# Refining a minibinder against an LpdD-like protein

The target is an LpdD-like chaperone-like domain-containing protein, or possibly one domain of it.

Target sequence: MSTKVFEVTKAGYSIKAEVTIIGKDLLIALTGGDTPHIGTITWLGKDASSDTTRFPSHHGRFHKDDVLSEVLLKQINPVLPGTCVITAGVHVNGITKEQITASFEMTEELGKDMAAWLATRDFSTEEPRYEHYHKTYQD

Starting binder: NSEDDDDPEYLEMAVTVFVYAERKGSDVALDALLGLRLTARLRRRVVESVRENSPELLRGSVYFERLQARIREVEAEEAQ

Computed backbone of the complex, before any changes:
């Protein structure tokens, strides 16, 4: 199991992406600001669309966490080796418009770095063995 | 969510991501905005805000055309 941390700082705060590879699948925690948390969870749906839900303790009036997850997902989607789950919790007290803009810049940069890192890895040996035991190799 | 329609902070976020996408030329940011589960009403308010505050961003804008197409899609979905 492999874990990598990416971090970018702009406009006086940071956003961190921690990615854990499980087989061909990704768990990603997107956190930042004054109060990192888990506010939303986003995952790939059946039809290649994303789905999101909010946790009960989430502060519902400020929904930018799901936007950041969607930006990250769109950025890494071309190199996804399997499914992907993203938790997001970025909170800046008294956030300014410049800091909101910076959150998109930082998330795109995190996504580019993560995509480049994923592209260097070989996932061909991470398939479940039981899925292959029905395939018969002939000559 | 219909409660987001009356949330000025969520409107500001939606406007900000569109403006960012347009100025940066970011397909990723625009695709993220279009993929969110926003009502047609909130998306129309984004258009209204950009027309009011930064109308130059809409002139000849492929991103604006895509946003308008998305509004029509969502309107059709909401009517069903």

All structures and outcomes here are computed, and none is measured in an assay.

## The Asp51 loop contact and the third helix

The first mutation, Arg37Tyr, replaces a binder loop residue that forms a salt bridge with target Asp51. Next to the baseline (the best design so far), this variant is predicted to bind worse. The tyrosine hydrogen-bonds to the backbone of target Ser50, which probably cannot make up for the lost charge pair. Arg37 stays.

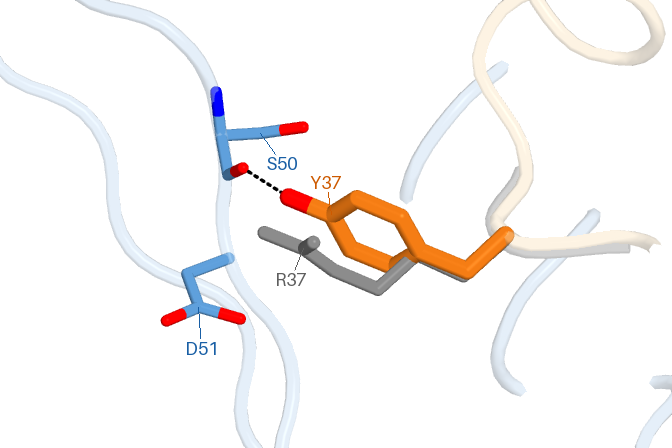
Arg37Tyr beside target Ser50 and Asp51, with the old side chain gray, the new one orange and target residues blue. In every panel, a dashed line is a polar contact in that particular model; the text follows the consensus of the predictions, so the two can differ.

Val28Thr alters a valine in the binder's third helix that rests against target Val71, Lys74 and Gln75. The model suggests that affinity stays about where it was. Threonine loses Val71 but hydrogen-bonds to Gln75, plausibly an even trade, and the valine is retained.

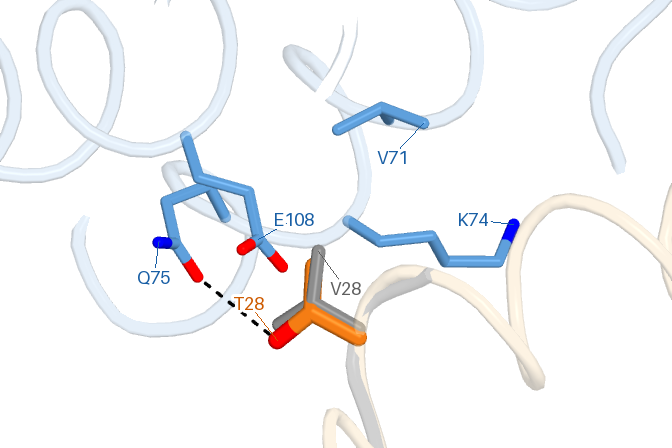
Val28Thr with target Val71, Lys74, Gln75 and Glu108.

## The two contact helices

Tyr10Lys/Val17Ile changes two residues of the binder's second helix, which touch target His63 and Phe104, respectively. The pair may render the binder far less potent, and is dropped. The model cannot place this variant with confidence, so neither mutation can be singled out.

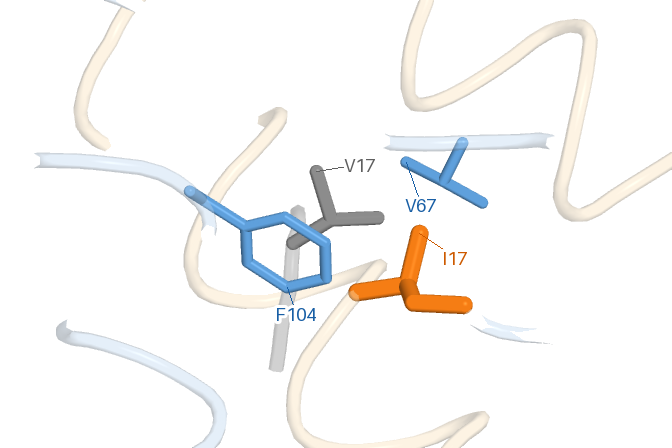
Val17Ile with target Val67 and Phe104.

In Glu12Gly/Val28Lys, the original glutamate only grazes target Lys97 and Ile100, while the valine lies by target Val71, Lys74 and Gln75. The computed verdict is greatly reduced binding, and the pair is discarded. No reliable pose emerges. Glycine could loosen the helix, or the new lysine could repel target Lys74.

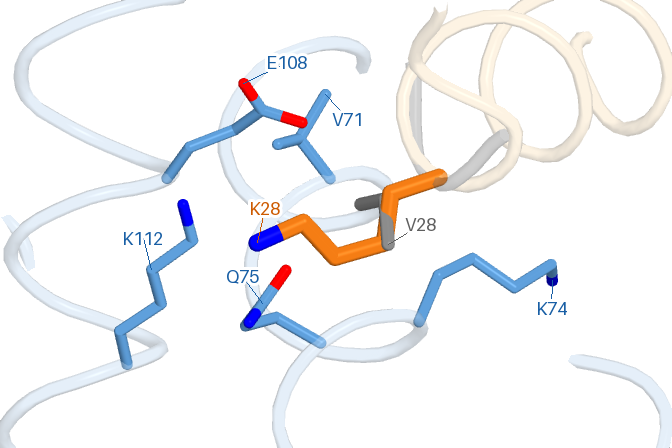
Val28Lys, overlaid on the earlier pose, with target Val71, Lys74, Gln75 and Glu108.

Ala32Leu enlarges a third-helix residue that sits against target Glu70 and Val71. From what the model says, it likely diminishes binding severely, so alanine stays. The docking becomes uncertain, suggesting that leucine is too bulky for this close approach to the target helix.

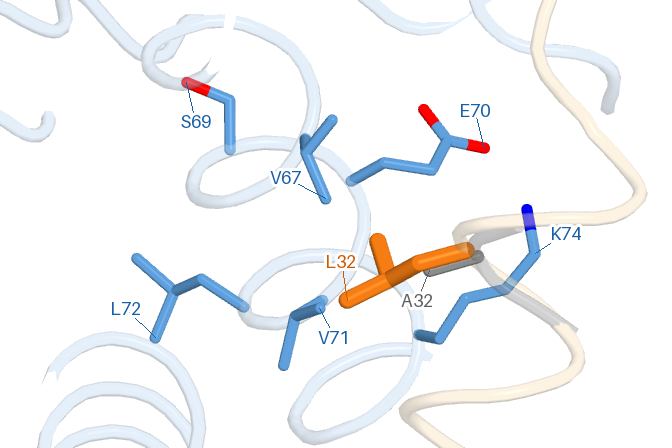
Ala32Leu, overlaid on the earlier pose, with target Val67, Glu70, Val71 and Lys74.

## The periphery and the N-terminal region

Val15Thr/Arg44Lys alters the binder's second and fourth helices at positions with no stable target contact. Should both mutations be made, recognition of the target is predicted to improve, and this variant becomes the baseline. Neither new residue contacts the target steadily, although binder Glu9 gains a salt bridge with target Arg61 and binder Tyr10 now meets target Asp66. Any benefit appears indirect, and the contacts do not reveal its source.

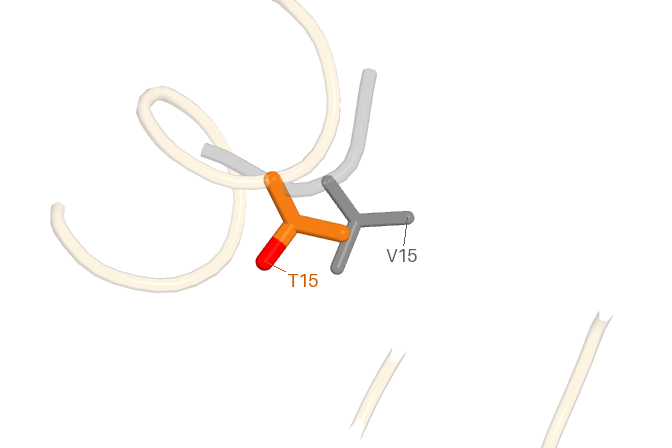
Val15Thr, with no target residue close enough to draw.

Next comes Glu3Phe/Tyr10Phe. The glutamate skims target Phe62, while the tyrosine now hydrogen-bonds to target Arg54 and Asp66 and lies against Lys64, Asp66 and Val67. Compared with the baseline, the variant is expected to bind worse and is set aside. Phe3 reaches target Thr52 and Arg54, but Phe10 keeps only Lys64, and binder Asp4 and Glu9 lose their salt bridges. The missing hydroxyl may matter, though it is not tested alone.

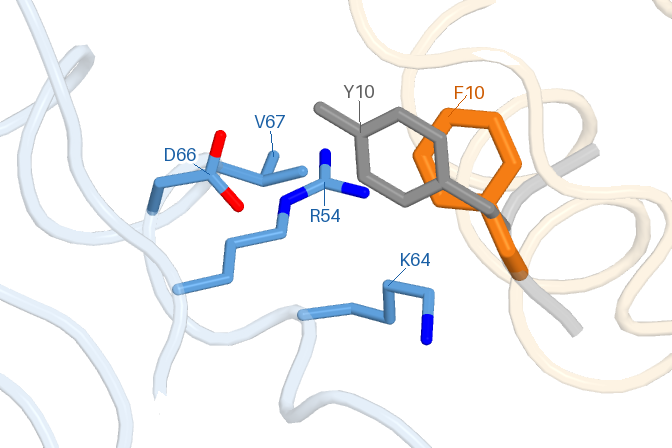
Tyr10Phe with target Arg54, Lys64, Asp66 and Val67.

## Around target Phe104 and Lys74

Tyr20Glu removes a ring that lies on target Phe104, Glu105 and Glu108 and hydrogen-bonds to Glu108. The model suggests much lower affinity than before, so tyrosine remains. The binder shifts, leaving Glu20 only faintly in touch with target Lys97 and Thr101. Lost aromatic packing and a negative charge facing two glutamates are both likely reasons.

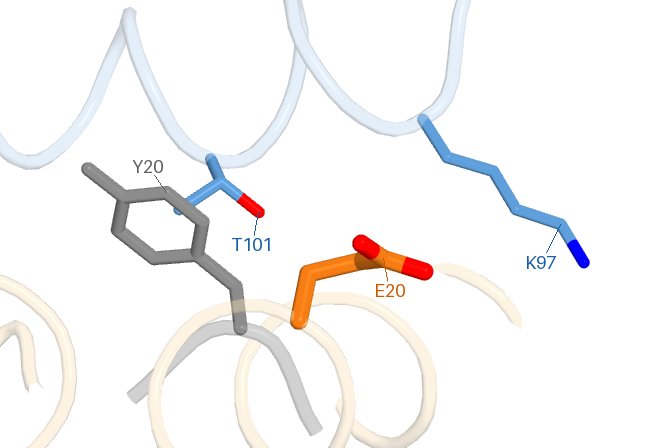
Tyr20Glu with target Lys97 and Thr101, the old binder overlaid on the new pose.

Asp7Glu/Val28Asp lengthens a loop residue salt-bridged to target Lys64 and puts a charge where valine meets target Lys74 and Gln75. These mutations may leave the binder far less potent, and neither is kept. The modelled placement is unreliable. Both charged replacements of Val28 appear in poor variants, hinting that the site prefers neutral residues, but each comes with a second mutation.

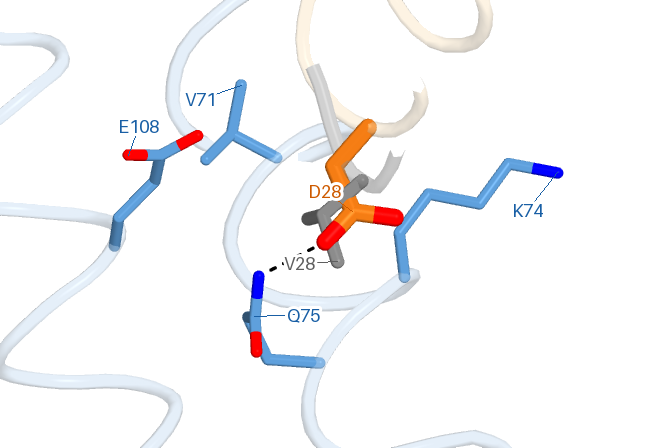
Val28Asp with target Val71, Lys74, Gln75 and Glu108.

Glu9Leu/Val28Ile replaces the salt-bridge partner of target Arg61 and slightly enlarges the residue on target Lys74 and Gln75. The predicted verdict is essentially unchanged binding, and the baseline stands. Isoleucine keeps the valine's contacts, while leucine merely brushes target Ile95 and Ile100. The Arg61 bridge seems dispensable.

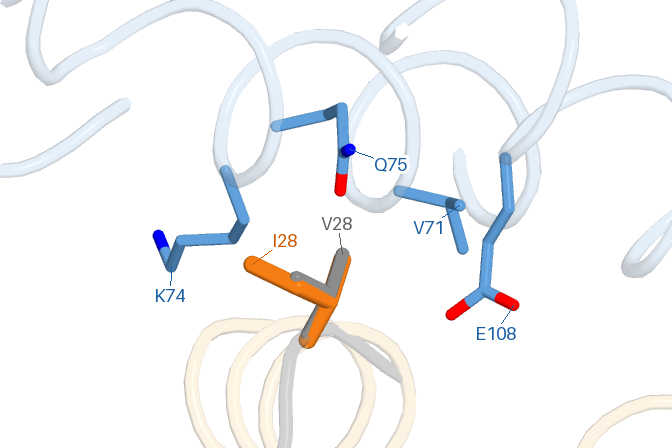
Val28Ile with target Val71, Lys74, Gln75 and Glu108.

## The Arg54 and Lys64 patch

Asn1Tyr/Asp7Ser changes the binder's first residue, which has no steady partner, and the aspartate paired with target Lys64. According to the model, this likely weakens binding, so it is not adopted. Tyr1 settles against target Arg54, but Ser7 hardly reaches target Phe62, and binder Asp4 loses its bridge to Arg54. The new packing probably cannot replace two salt bridges.

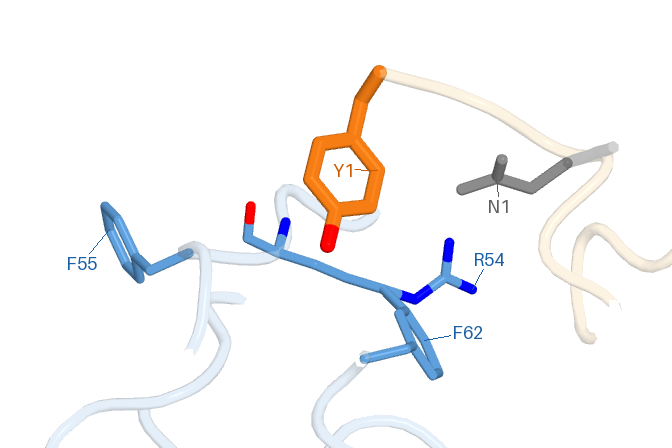
Asn1Tyr with target Arg54, Phe55 and Phe62, the old binder overlaid on the new pose.

Asp4Ala/Ser26Asn replaces the acid paired with target Arg54 and a loop serine hydrogen-bonded to target Glu108. With both in place, predicted recognition deteriorates sharply, and the baseline is kept. Asparagine preserves the hydrogen bond, whereas alanine cannot form the salt bridge. That points toward position 4, although binder Tyr20 and Val28, close to position 26, also lose contacts.

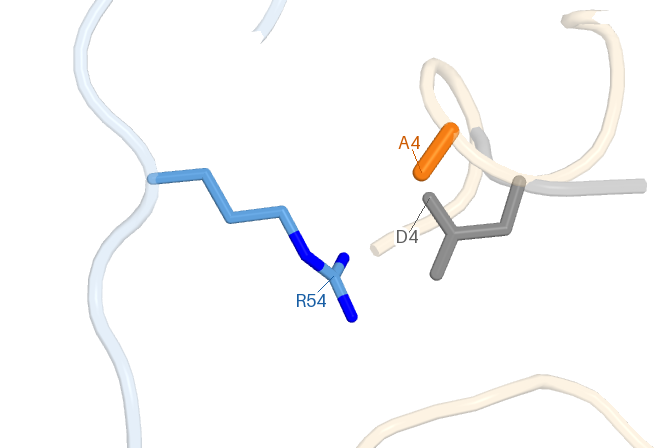
Asp4Ala with target Arg54.

## The hydrophobic center and its margins

Val17Leu extends a side chain that touches target Val67 and Phe104. Next to the baseline, this variant is predicted to bind better, and it is carried forward. Leucine retains Phe104, though not Val67, and binder Tyr10 now lies against target Arg54 while Glu9 lets go of target Arg61. Leucine may fit the nonpolar surface better or steady the helix, since it favors helices more than valine does.

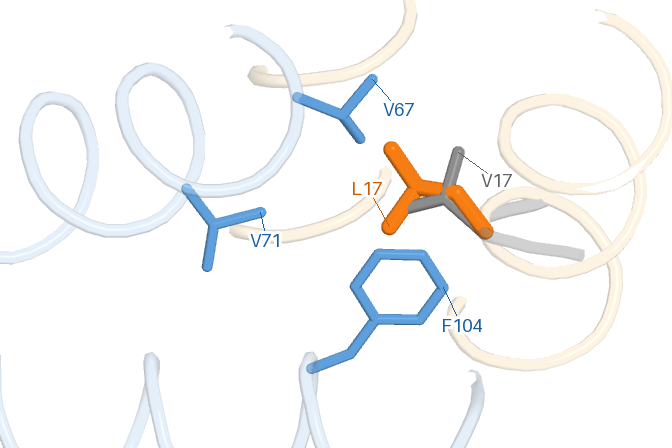
Val17Leu with target Val67, Val71 and Phe104.

Asp4Arg/Leu17Trp reverses the charge facing target Arg54 and enlarges the residue on target Phe104. The model suggests that affinity falls far below the new baseline, so both are rejected. Tryptophan touches target Val67 and Phe104. Arg4 pairs with target Asp66 but sits close to the like-charged Arg54, and binder Tyr10 loses its hydrogen bonds to both. Repulsion is a plausible cause, though tryptophan's bulk could contribute.

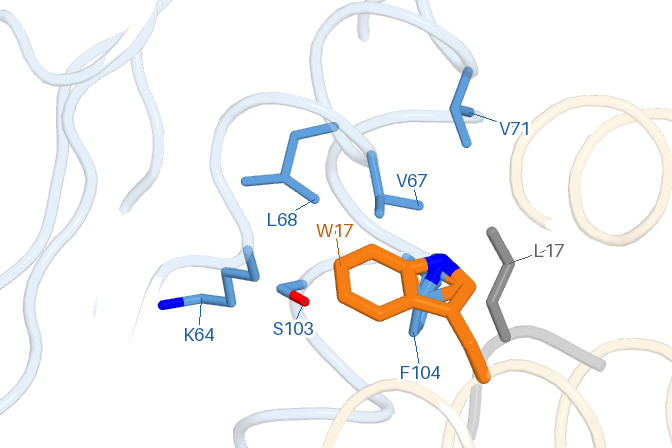
Leu17Trp with target Lys64, Val67, Leu68, Val71 and Phe104.

Thr16Ser/Gly35Ser trims a threonine lying on target Ile100 and Phe104 and adds a side chain where glycine barely reaches target Ser50 and Glu70. The pair may leave the binder about equally potent, and is not retained. Ser16 loses Ile100, while Ser35 hydrogen-bonds to target Lys74. The two effects could cancel, or both could be small.

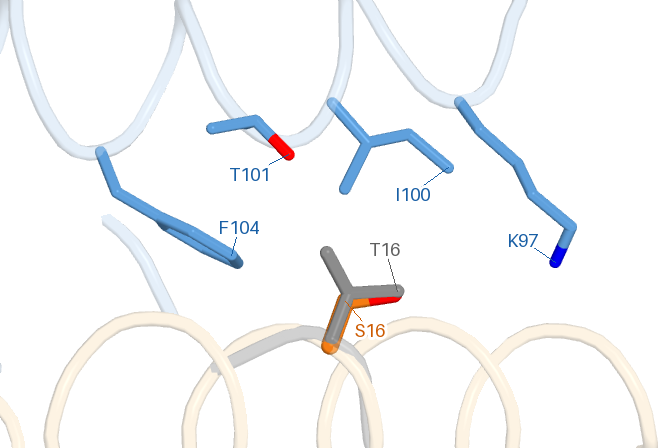
Thr16Ser with target Lys97, Ile100, Thr101 and Phe104.

Tyr20Arg/Ala32Asn replaces the ring spanning target Thr101, Phe104, Glu105 and Glu108, along with the alanine against target Glu70 and Val71. The modelled verdict is drastically reduced binding, so neither stays. No trustworthy pose is found. Arginine might seem suited to the glutamates, but lost ring packing or crowding at position 32 would each fit the earlier single mutations.

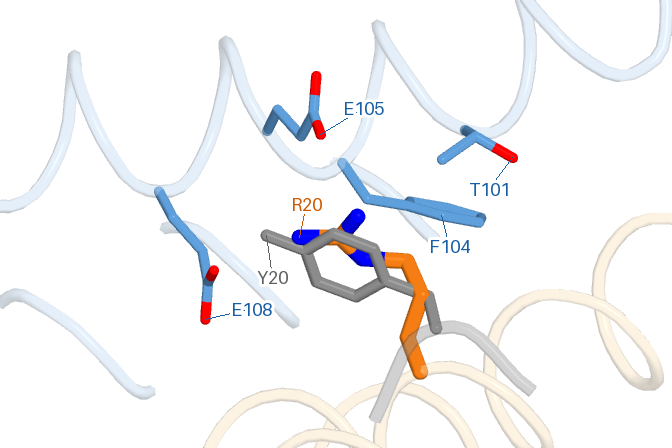
Tyr20Arg, overlaid on the earlier pose, with target Thr101, Phe104, Glu105 and Glu108.

Val28Ala/Arg43Leu shortens the valine on target Lys74 and Gln75 and replaces an arginine with no lasting target contact. From what the model says, it likely has little effect on binding, and the baseline holds. Alanine only grazes its neighbors, while binder Thr16, Leu17 and Arg37 pick up target Thr101, Val71 and Ser49, respectively. Close packing at position 28 appears optional.

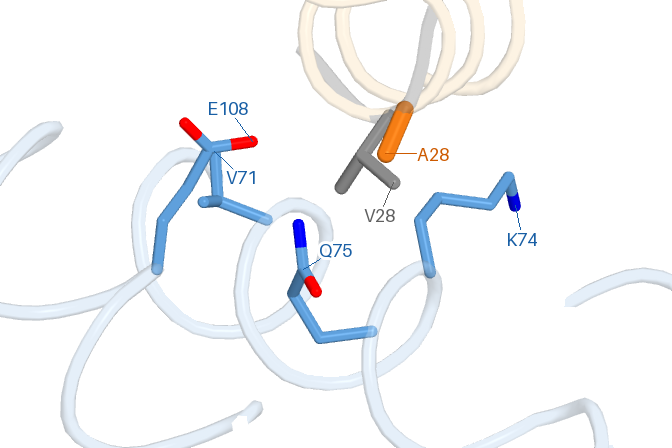
Val28Ala with target Val71, Lys74, Gln75 and Glu108.

Ala14Leu/Gly35Ser combines a mutation at an alanine lacking steady target contact with one at the glycine near target Ser50 and Glu70. Should both be made, recognition is expected to improve, and the variant becomes the baseline. Ser35 again hydrogen-bonds to target Lys74, Leu14 lightly touches target Val67, and binder Met13 trades target Ile100 for Leu68. Leucine may help settle the helix, but neither mutation is tested alone.

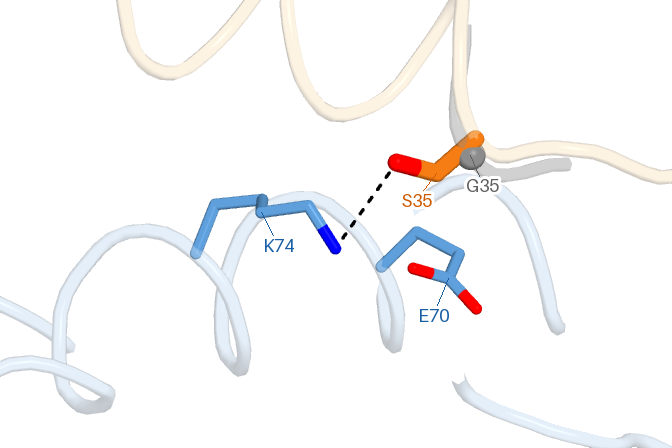
Gly35Ser with target Glu70 and Lys74.

## What the target asks of a binder

The best design carries Ala14Leu/Val15Thr/Val17Leu/Gly35Ser/Arg44Lys. It is predicted to bind far better than the starting design, with a confidently modelled interface.

Final binder: NSEDDDDPEYLEMLTTLFVYAERKGSDVALDALLSLRLTARLRKRVVESVRENSPELLRGSVYFERLQARIREVEAEEAQ

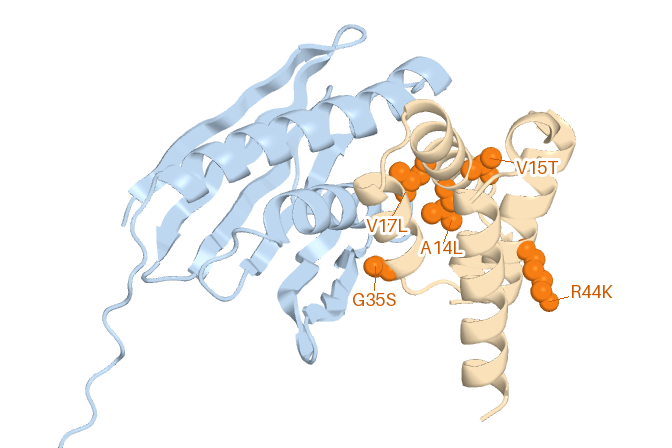
The final complex, with the target pale blue, the binder pale orange and side chains that differ from the start as orange spheres.

The predictions favor a largely nonpolar center, in which binder Met13, Thr16, Leu17 and Tyr20 gather around target Phe104. Leucine beats valine at 17, and position 20 appears to need a ring that can also hydrogen-bond to target Glu108. On the third helix, they favor a small residue at 32, against target Glu70 and Val71, and accept several neutral side chains at 28. Ser35 offers target Lys74 a hydrogen bond, though its own benefit is uncertain.

Around this center, the model favors complementary polar groups: binder acids at 4 and 7 for target Arg54 and Lys64, the Tyr10 hydroxyl for Arg54, and Arg37 for target Asp51. The clearest things to avoid are bulk at 32, an acid at 20 and loss of the Arg37 salt bridge. Charge at 28, loss of the acids at 4 and 7, and replacement of Tyr10 also look unfavorable, though that evidence comes only from paired mutations.